# Tuning an antibody against a HalOD1 domain protein

The target was a HalOD1 output domain-containing protein from Haloarcula, and the binder was an antibody Fv. The site was a short helix and its flanking loops, a surface mixing hydrophobic and acidic residues.

Target sequence: MTTSSGGSEGFRVGAGESPGDAVLRCVAAEKGCEVLDLAPLQDTIDVHALDQLFEAPGVEALEFSYEGFDVSVEPDRIYLTEQQ

Starting antibody: VH: DVQLQESGPSLVKPSQTLSLTCSVTGDSIPNNLLSWIRKFPGNRLEYMGFVNYLGFTLYNPSLKSRISITRDTSKNQYYLDLNSVTTEDTATYYCANNNFRYWGQGTLVTVSA VL: DIVLTQSPATLSVTPGNSVSLSCRASQSVSNKFHWYQQKSHESPRLLIKYASTLLSGIPSRFSGSGSGTDFTLSINSVETEDFGMYFCQQFKDESGTFGGGTKLEIK

Predicted complex (target, then binder):
Amino acid sequence: MTTSSGGSEGFRVGAGESPGDAVLRCVAAEKGCEVLDLAPLQDTIDVHALDQLFEAPGVEALEFSYEGFDVSVEPDRIYLTEQQ
Amino acid sequence: DVQLQESGPSLVKPSQTLSLTCSVTGDSIPNNLLSWIRKFPGNRLEYMGFVNYLGFTLYNPSLKSRISITRDTSKNQYYLDLNSVTTEDTATYYCANNNFRYWGQGTLVTVSA
Amino acid sequence: DIVLTQSPATLSVTPGNSVSLSCRASQSVSNKFHWYQQKSHESPRLLIKYASTLLSGIPSRFSGSGSGTDFTLSINSVETEDFGMYFCQQFKDESGTFGGGTKLEIK
């Protein structure tokens, strides 16, 4: 299953933007809503743990379900695949 | 402030398992990611691996067949087990938290017959 | 395996002078790269993360630069407390390889 949003390259994580904030931004944009309209990401995954995990040696990606998407987070990119 | 302290035996015989504990105290981040690093005689450092708050681990491939890093969330303690040690495993062992910002003092483990 | 080669192995400097320490990776590690200091009888201390981001509490005379394979740690106007060992580390892969270190000593 390839990404259905952001094309084959996914969404970029912005300079100075945490991976958790990027997930929120990308999901809100894809749903056409505001970040405040989303369920708290913290209820799905520990946001501080997500940010710190990518600073550990060899971590390439983390995958989880959030807001009707299969989310794949890489250090500099987010991939969203709408769940069926 | 976060404080880390390594503990365990200072002398281990070849072929045995080296077992160490890292105790974390103070203001800790709930998502504790704890790594083990060792320093050999001659000042060479080797990253060993980590465990995170969910129990996910990722190990240095050079140690993958011998290493286990675990945690006890109720005690805020982390454990290193290194199996089948040889004299080449003699080193000072450190635990480090939060992307290497907080380090323990280190504990010297000598592997000797 | 990604190999990190630090040079020089030993660097003698008079306090007040500036120095640069080199670390070269055998293949690109992008910016997944850290610098550490370790003084005698102390644990390592993270100075710079992501090649160039200075940690809070580290003096501004320290700076890092580079990406890919070539990295430099610079110390402007070395102070006596700066003497000790300096290590680089890549965190692109699971090996988390450290360089062999540069000893900074008084000239």
């Amino acid at each position: 299953m390839t990404t259905s949003s952001g094309g084959s390259e996914g969404f970029r994580v912005g300079a100075g933007e945490s991976p958790g904030d990027a997930v929120l931004r990308c999901v809100a944009a894809e749903k056409g809503c505001e970040v405040l309209d989303l369920a708290p990401l913290q209820d799905t995954i520990d946001v501080h743990a997500l940010d710190q995990l990518f600073e550990a040696p060899g971590v390439e990606a983390l995958e989880f379900s959030y807001e009707g998407f299969d989310v794949s987070v890489e250090p500099d990119r987010i991939y969203l695949t709408e769940q069926q | 402030d976060v404080q880390l302290q390594e503990s365990g035996p200072s002398l281990v015989k070849p072929s045995q398992t080296l077992s160490l504990t890292c105790s974390v105290t103070g203001d800790s981040i709930p998502n504790n990611l704890l790594s083990w690093i060792r320093k050999f005689p001659g000042n060479r450092l080797e990253y060993m691996g980590f465990v995170n708050y969910l129990g996910f681990t990722l190990y240095n491939p050079s140690l993958k067949s011998r290493i286990s890093i675990t945690r006890d969330t109720s005690k805020n303690q982390y454990y290193l087990d290194l199996n089948s040690v040889t004299t080449e495993d003699t080193a000072t062992y450190y635990c480090a938290n939060n992307n290497f910002r907080y380090w323990g003092q280190g504990t010297l483990v000598t592997v000797s017959a | 395996d990604i190999v990190l080669t630090q040079s020089p192995a030993t660097l003698s400097v008079t306090p007040g002078n500036s120095v640069s320490l080199s670390c070269r990776a055998s293949q690109s590690v992008s910016n997944k790269f850290h610098w550490y200091q370790q003084k005698s009888h102390e644990s390592p201390r993270l100075l710079i993360k992501y090649a160039s981001t200075l940690l809070s509490g580290i003096p501004s005379r320290f700076s890092g630069s580079g990406s890919g394979t070539d990295f430099t740690l610079s110390i402007n106007s070395v102070e006596t407390e700066d003497f000790g060992m300096y290590f680089c580390q890549q965190f692109k892969d699971e090996s988390g390889t450290f360089g062999g270190g540069t000893k900074l000593e008084i000239k």

Every structure here was modelled, and every binding effect was predicted from those models rather than measured. HC and LC mark the antibody's heavy and light chains, each numbered sequentially.

At the start, the HC covered target A49 and L53, while the LC met target E55, P57 and G58. Each mutant was built on and compared with the template, meaning the best design so far.

## 1. LC K32V + LC E94A

In the prediction, LC K32V + LC E94A appeared highly detrimental to binding. The lysine had only grazed target P75, and the glutamate target P57 and G58. The mutant could not be placed reliably on the target, and such faint contacts did not explain why.

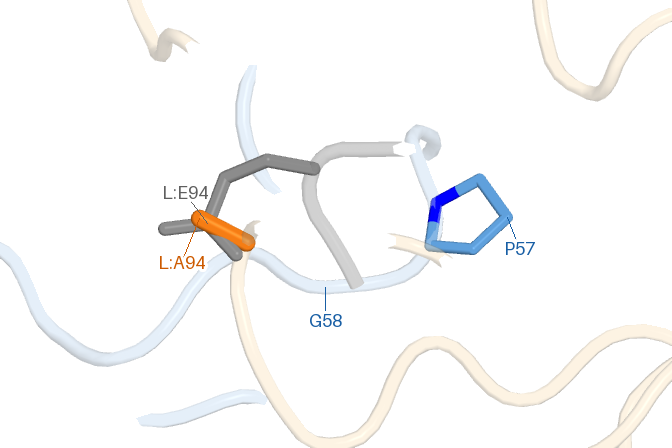
LC E94A near target P57 and G58, with the old side chain gray, the new one orange and target residues blue. In every panel, a dashed line is a polar contact in that particular model; the text follows the consensus of the predictions, so the two can differ.

## 2. HC N98R + LC D93E

With HC N98R + LC D93E present, the antibody's grip was predicted to stay about the same. HC 98 still only brushed target Q52. LC 93 kept its backbone-to-backbone hydrogen bond with target G58, a kind of bond that needs no particular side chain.

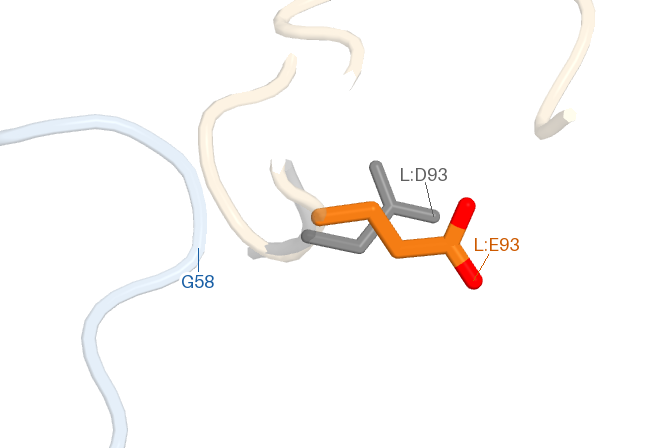
LC D93E beside target G58.

## 3. HC I29F + LC F91M

The short version for HC I29F + LC F91M: worse predicted binding. HC I29 had made no stable contact, whereas LC F91 had rested against target E55 and P57 and bonded to the G58 backbone. Losing that ring may have mattered, but no trustworthy complex emerged, and either change could have been responsible.

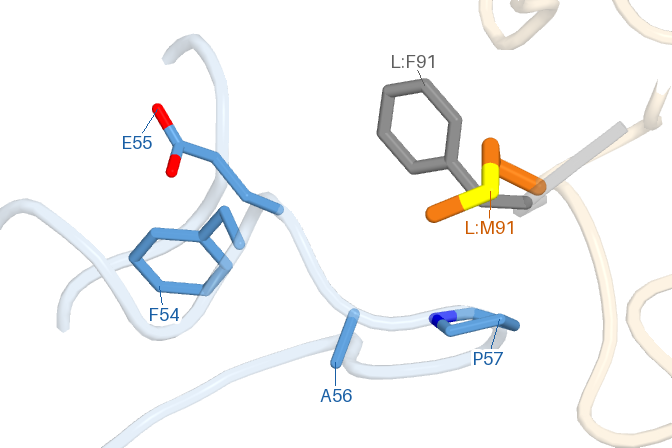
LC F91M with target F54, E55, A56 and P57.

## 4. HC N52F

The predicted binding outcome for HC N52F, relative to the template, was a large gain. In CDR-H2, the asparagine had hardly reached target L53. Phenylalanine packed against both A49 and L53, probably giving this hydrophobic face of the helix better cover than a small polar amide could. This mutant became the template.

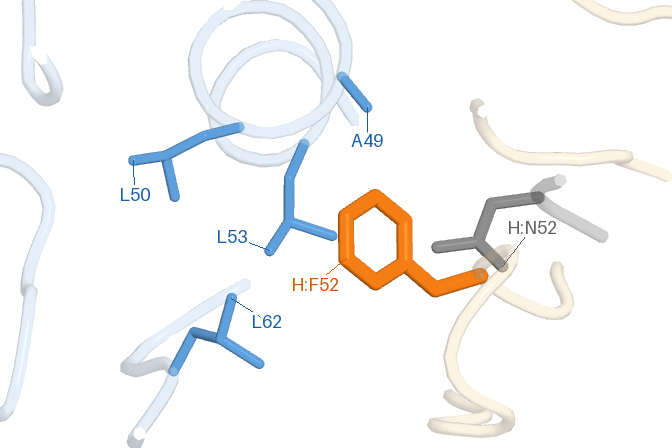
HC N52F among target A49, L50, L53 and L62.

## 5. HC Y53W + LC G96N

The verdict on HC Y53W + LC G96N: it seemed to hurt predicted binding badly. HC Y53 had lain against target D46 and A49 and hydrogen-bonded to the D46 backbone, while LC G96 had skimmed target P57. Either larger replacement might have crowded the interface, though there was no reliable placement to confirm it.

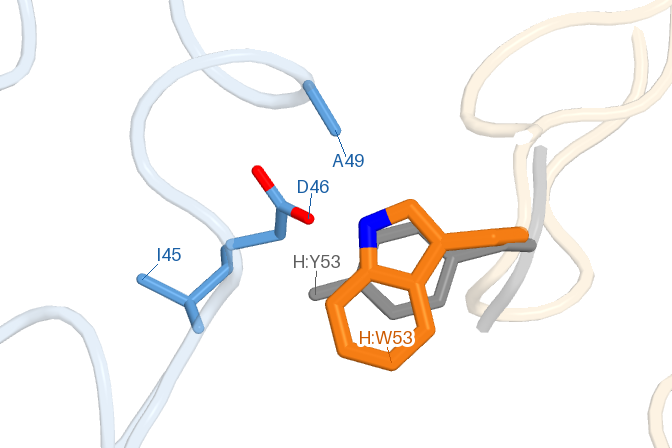
HC Y53W with target I45, D46 and A49.

## 6. HC I29N + HC N32D

HC I29N + HC N32D appeared beneficial to computed binding. In CDR-H1, HC 29 went from having no steady partner to hydrogen-bonding with target D46. HC 32, previously in glancing contact, now packed against and hydrogen-bonded to target Q52. Better pairing along this polar edge plausibly helped, although neither change was tested alone. Both entered the template.

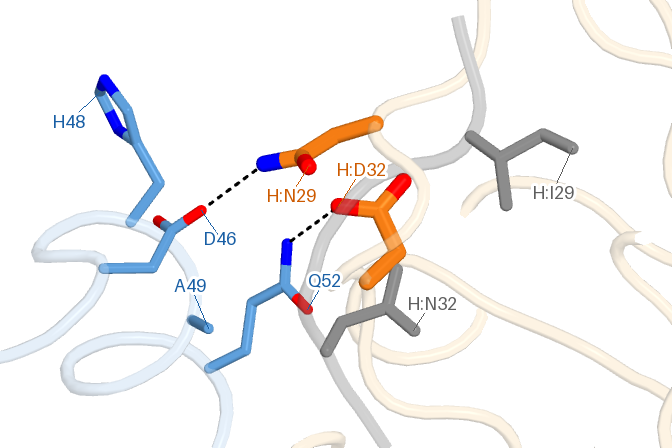
HC I29N + HC N32D facing target D46, H48, A49 and Q52.

## 7. HC L58T + LC Y50R

Given HC L58T + LC Y50R, the hold on the target was expected to stay much as it was. Threonine gave up leucine's packing against target G58 and V59, while arginine kept tyrosine's contact with target E55 and added a salt bridge. The effects may have cancelled, and neither change was kept.

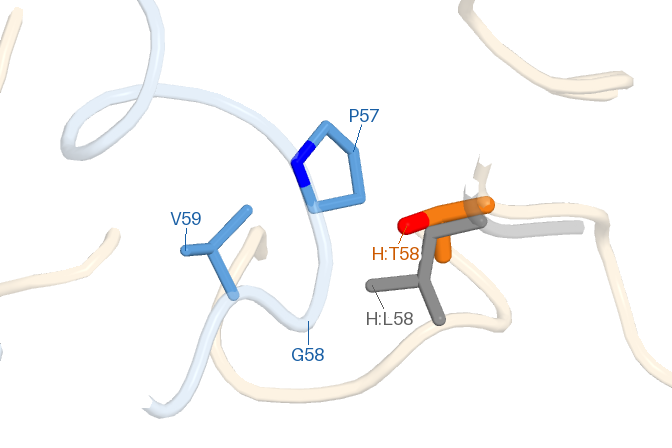
HC L58T beside target P57, G58 and V59.

## 8. HC F52L + HC Y53D

In brief, HC F52L + HC Y53D gave far worse predicted binding. HC F52 had by now spanned target A49, L53 and L62, but leucine retained only A49. Aspartate lost tyrosine's hydrogen bond and packing and put a negative charge near target D46, probably adding repulsion.

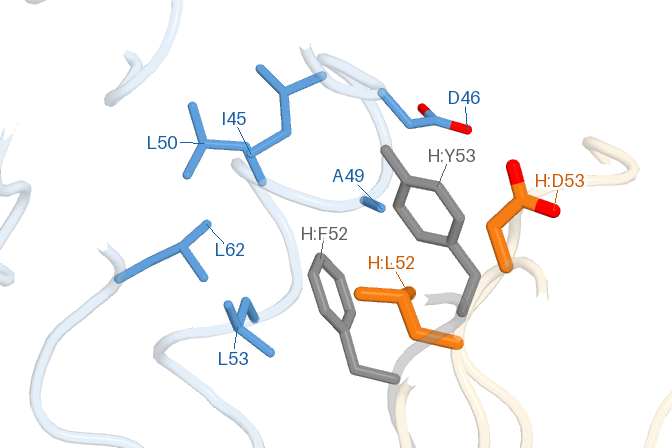
HC F52L + HC Y53D with target D46, A49, L53 and L62.

## 9. HC F52V + HC N99G

Against the template, the computed outcome for HC F52V + HC N99G was a large loss. Valine held on to target L53 but not A49 or L62. In CDR-H3, glycine surrendered packing against target Q52 and E55 and a hydrogen bond to E55. Both shorter residues could have contributed.

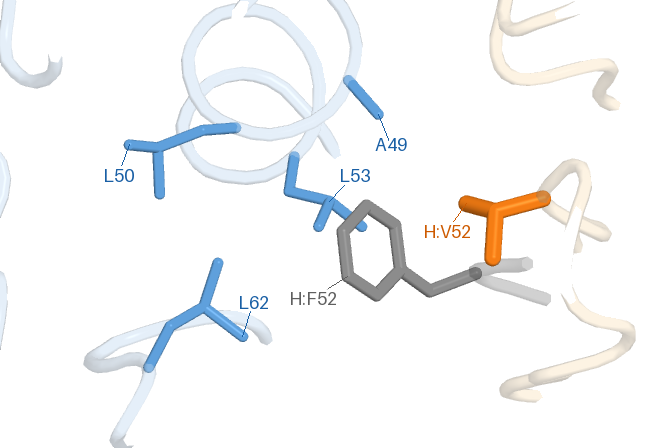
HC F52V among target A49, L50, L53 and L62.

## 10. HC F56I + HC L58F

The note on HC F56I + HC L58F: it seemed not to matter for predicted binding. Isoleucine lost the ring's contact with target L53, and HC 58 shifted from target G58 and V59 to P57 and G58. The LC backbone bonds to G58 disappeared, perhaps offset by new contacts such as a salt bridge between LC K32 and target D76. The template stood.

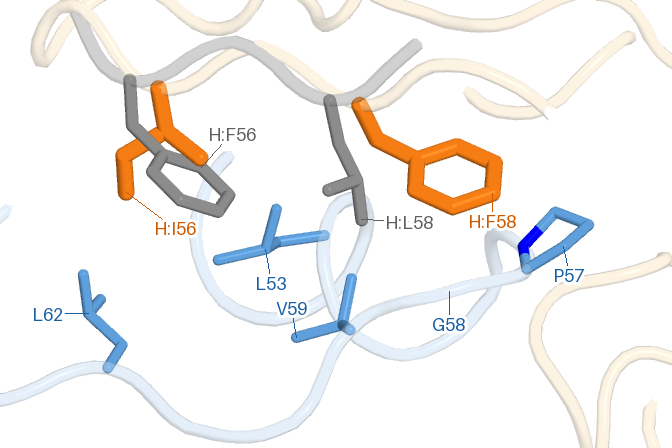
HC F56I + HC L58F near target L53, P57, G58, V59 and L62.

## 11. HC F52L + HC N98D

HC F52L + HC N98D appeared strongly detrimental to modelled binding. Aspartate preserved the hydrogen bond from HC 98 to target Q52, whereas leucine again lost target L53 and L62. That cast suspicion on the leucine, though HC N29 and HC D32 also shifted toward target H48.

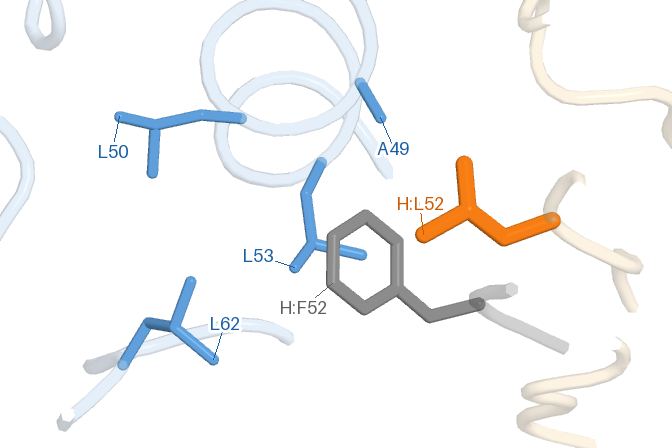
HC F52L beside target A49, L50, L53 and L62.

## 12. HC F52L

With HC F52L alone, the antibody's grip was predicted to loosen sharply. Leucine merely grazed target A49 and L53 and missed L62, and HC N29 lost its bond to target D46. This change was therefore damaging by itself. Hydrophobicity apparently was not enough without the ring's reach and broad face.

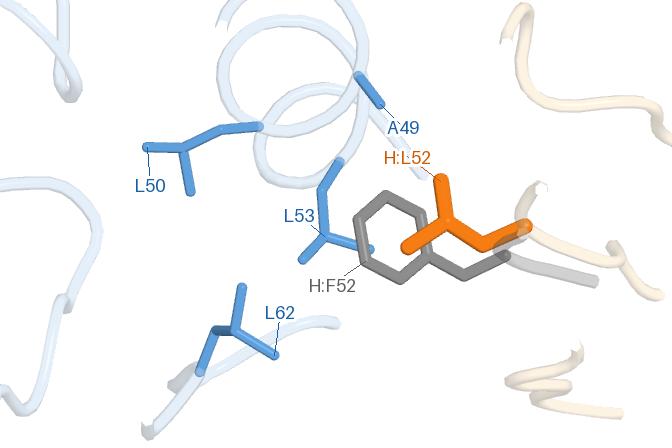
HC F52L with target A49, L50, L53 and L62.

## 13. LC F91Y

The short version for LC F91Y: likely no change in predicted binding. Tyrosine kept the packing against target E55 and P57 and the backbone bond to G58, though not the A56 contact. Either ring seemed acceptable, and the template kept phenylalanine.

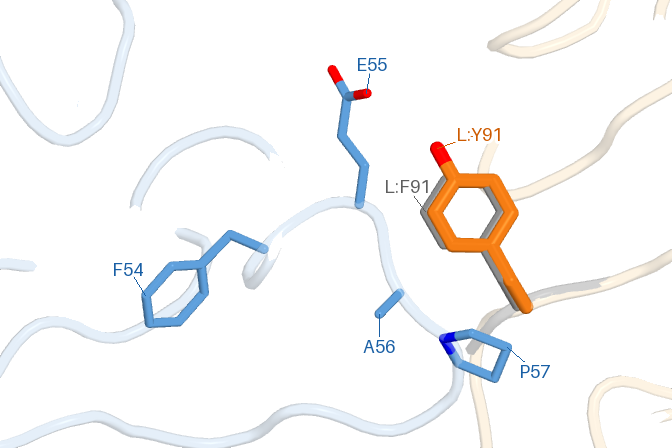
LC F91Y alongside target F54, E55, A56 and P57.

## 14. HC Y53V

Compared with the template, HC Y53V was a large predicted loss. Tyrosine's packing against target D46 and A49 vanished, along with its bond to the D46 backbone. Valine made no lasting contact, presumably because it was too short.

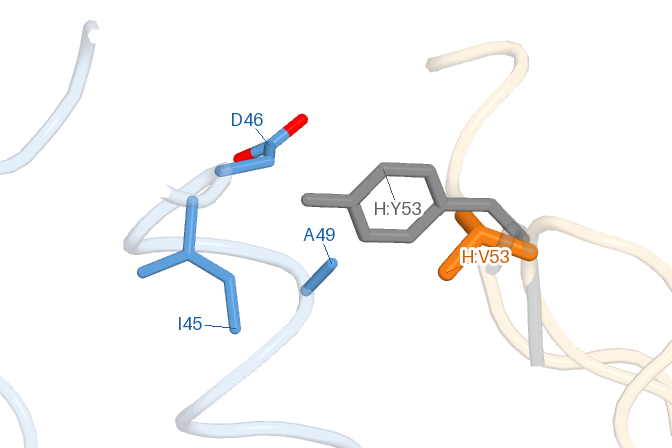
HC Y53V near target I45, D46 and A49.

## 15. HC F56Y + LC D93G

The verdict on HC F56Y + LC D93G: it seemed to help predicted binding. The contacts did not explain this, since HC 56 still lay against target L53 and LC 93 still bonded to the G58 backbone. Removing a negative charge near an acidic target was one possible reason, but neither change could be credited alone. Both were carried forward.

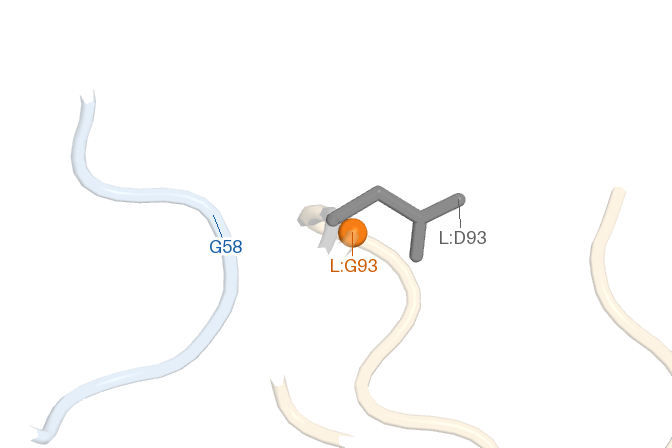
LC D93G beside target G58.

## 16. HC Y53F

HC Y53F appeared detrimental to computed binding. Phenylalanine still packed against target A49 but lost both the packing and the hydrogen bond at D46. Since only a hydroxyl had been removed, that group probably helped anchor the ring.

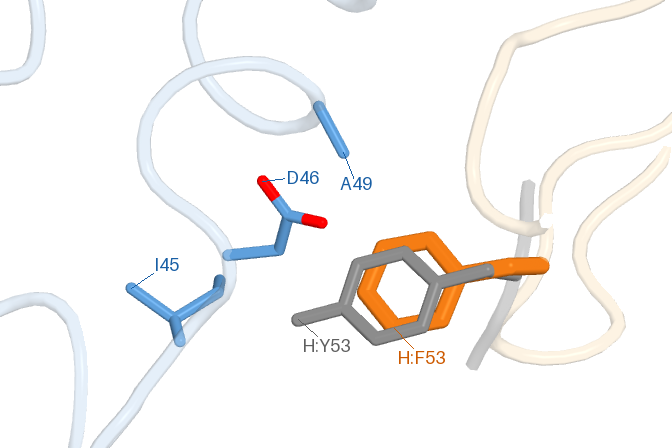
HC Y53F with target I45, D46 and A49.

## 17. LC Y50N

With LC Y50N in place, binding was predicted to hold roughly steady. This CDR-L2 position traded packing against target E55 for a hydrogen bond to the same residue, apparently an even exchange. The change was not kept.

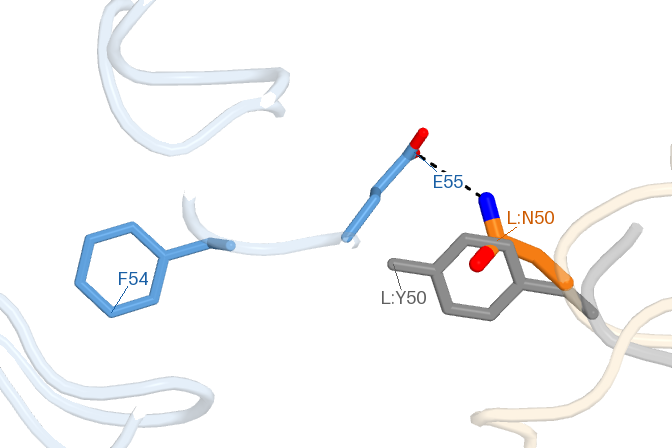
LC Y50N near target F54 and E55.

## What this target wants from a binder

The best design carried HC I29N + HC N32D + HC N52F + HC F56Y + LC D93G. It was predicted to bind far better than the starting antibody, with a confidently modelled interface.

Final antibody: VH: DVQLQESGPSLVKPSQTLSLTCSVTGDSNPNDLLSWIRKFPGNRLEYMGFVFYLGYTLYNPSLKSRISITRDTSKNQYYLDLNSVTTEDTATYYCANNNFRYWGQGTLVTVSA VL: DIVLTQSPATLSVTPGNSVSLSCRASQSVSNKFHWYQQKSHESPRLLIKYASTLLSGIPSRFSGSGSGTDFTLSINSVETEDFGMYFCQQFKGESGTFGGGTKLEIK

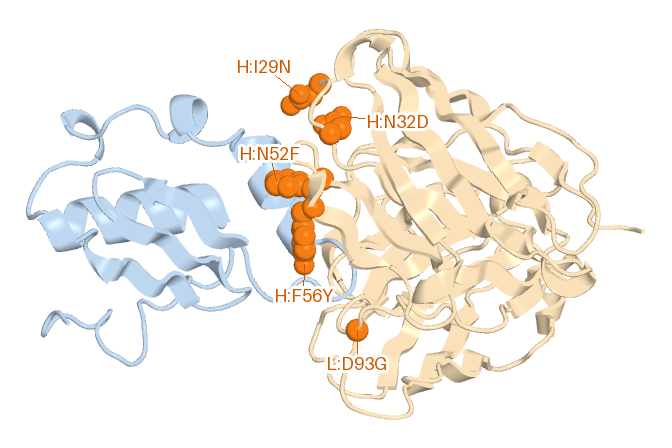
The final complex, with the target pale blue, the antibody pale orange and the changed side chains as orange spheres.

The predictions most clearly favored neighboring aromatic residues in CDR-H2: phenylalanine at HC 52 to cover target A49, L53 and L62, and tyrosine at HC 53 to reach the target D46 backbone with its hydroxyl. They also favored polar partners for target D46 and Q52, supplied by HC N29 and HC D32, and the combination of HC Y56 with LC G93. Those changes were supported only as pairs.

At the other end of the site, the favored design kept an aromatic LC 91 against target E55 through P57, backbone bonds to G58, and HC N99 and LC K49 as polar partners for E55. LC 50 tolerated other chemistry, as did HC 58 and HC 98 in paired changes.

The predictions argued against a smaller aliphatic side chain at HC 52 and against shortening HC 53 or removing its hydroxyl. Less conclusively, they disfavored an acid or a bulkier ring at HC 53, next to target D46.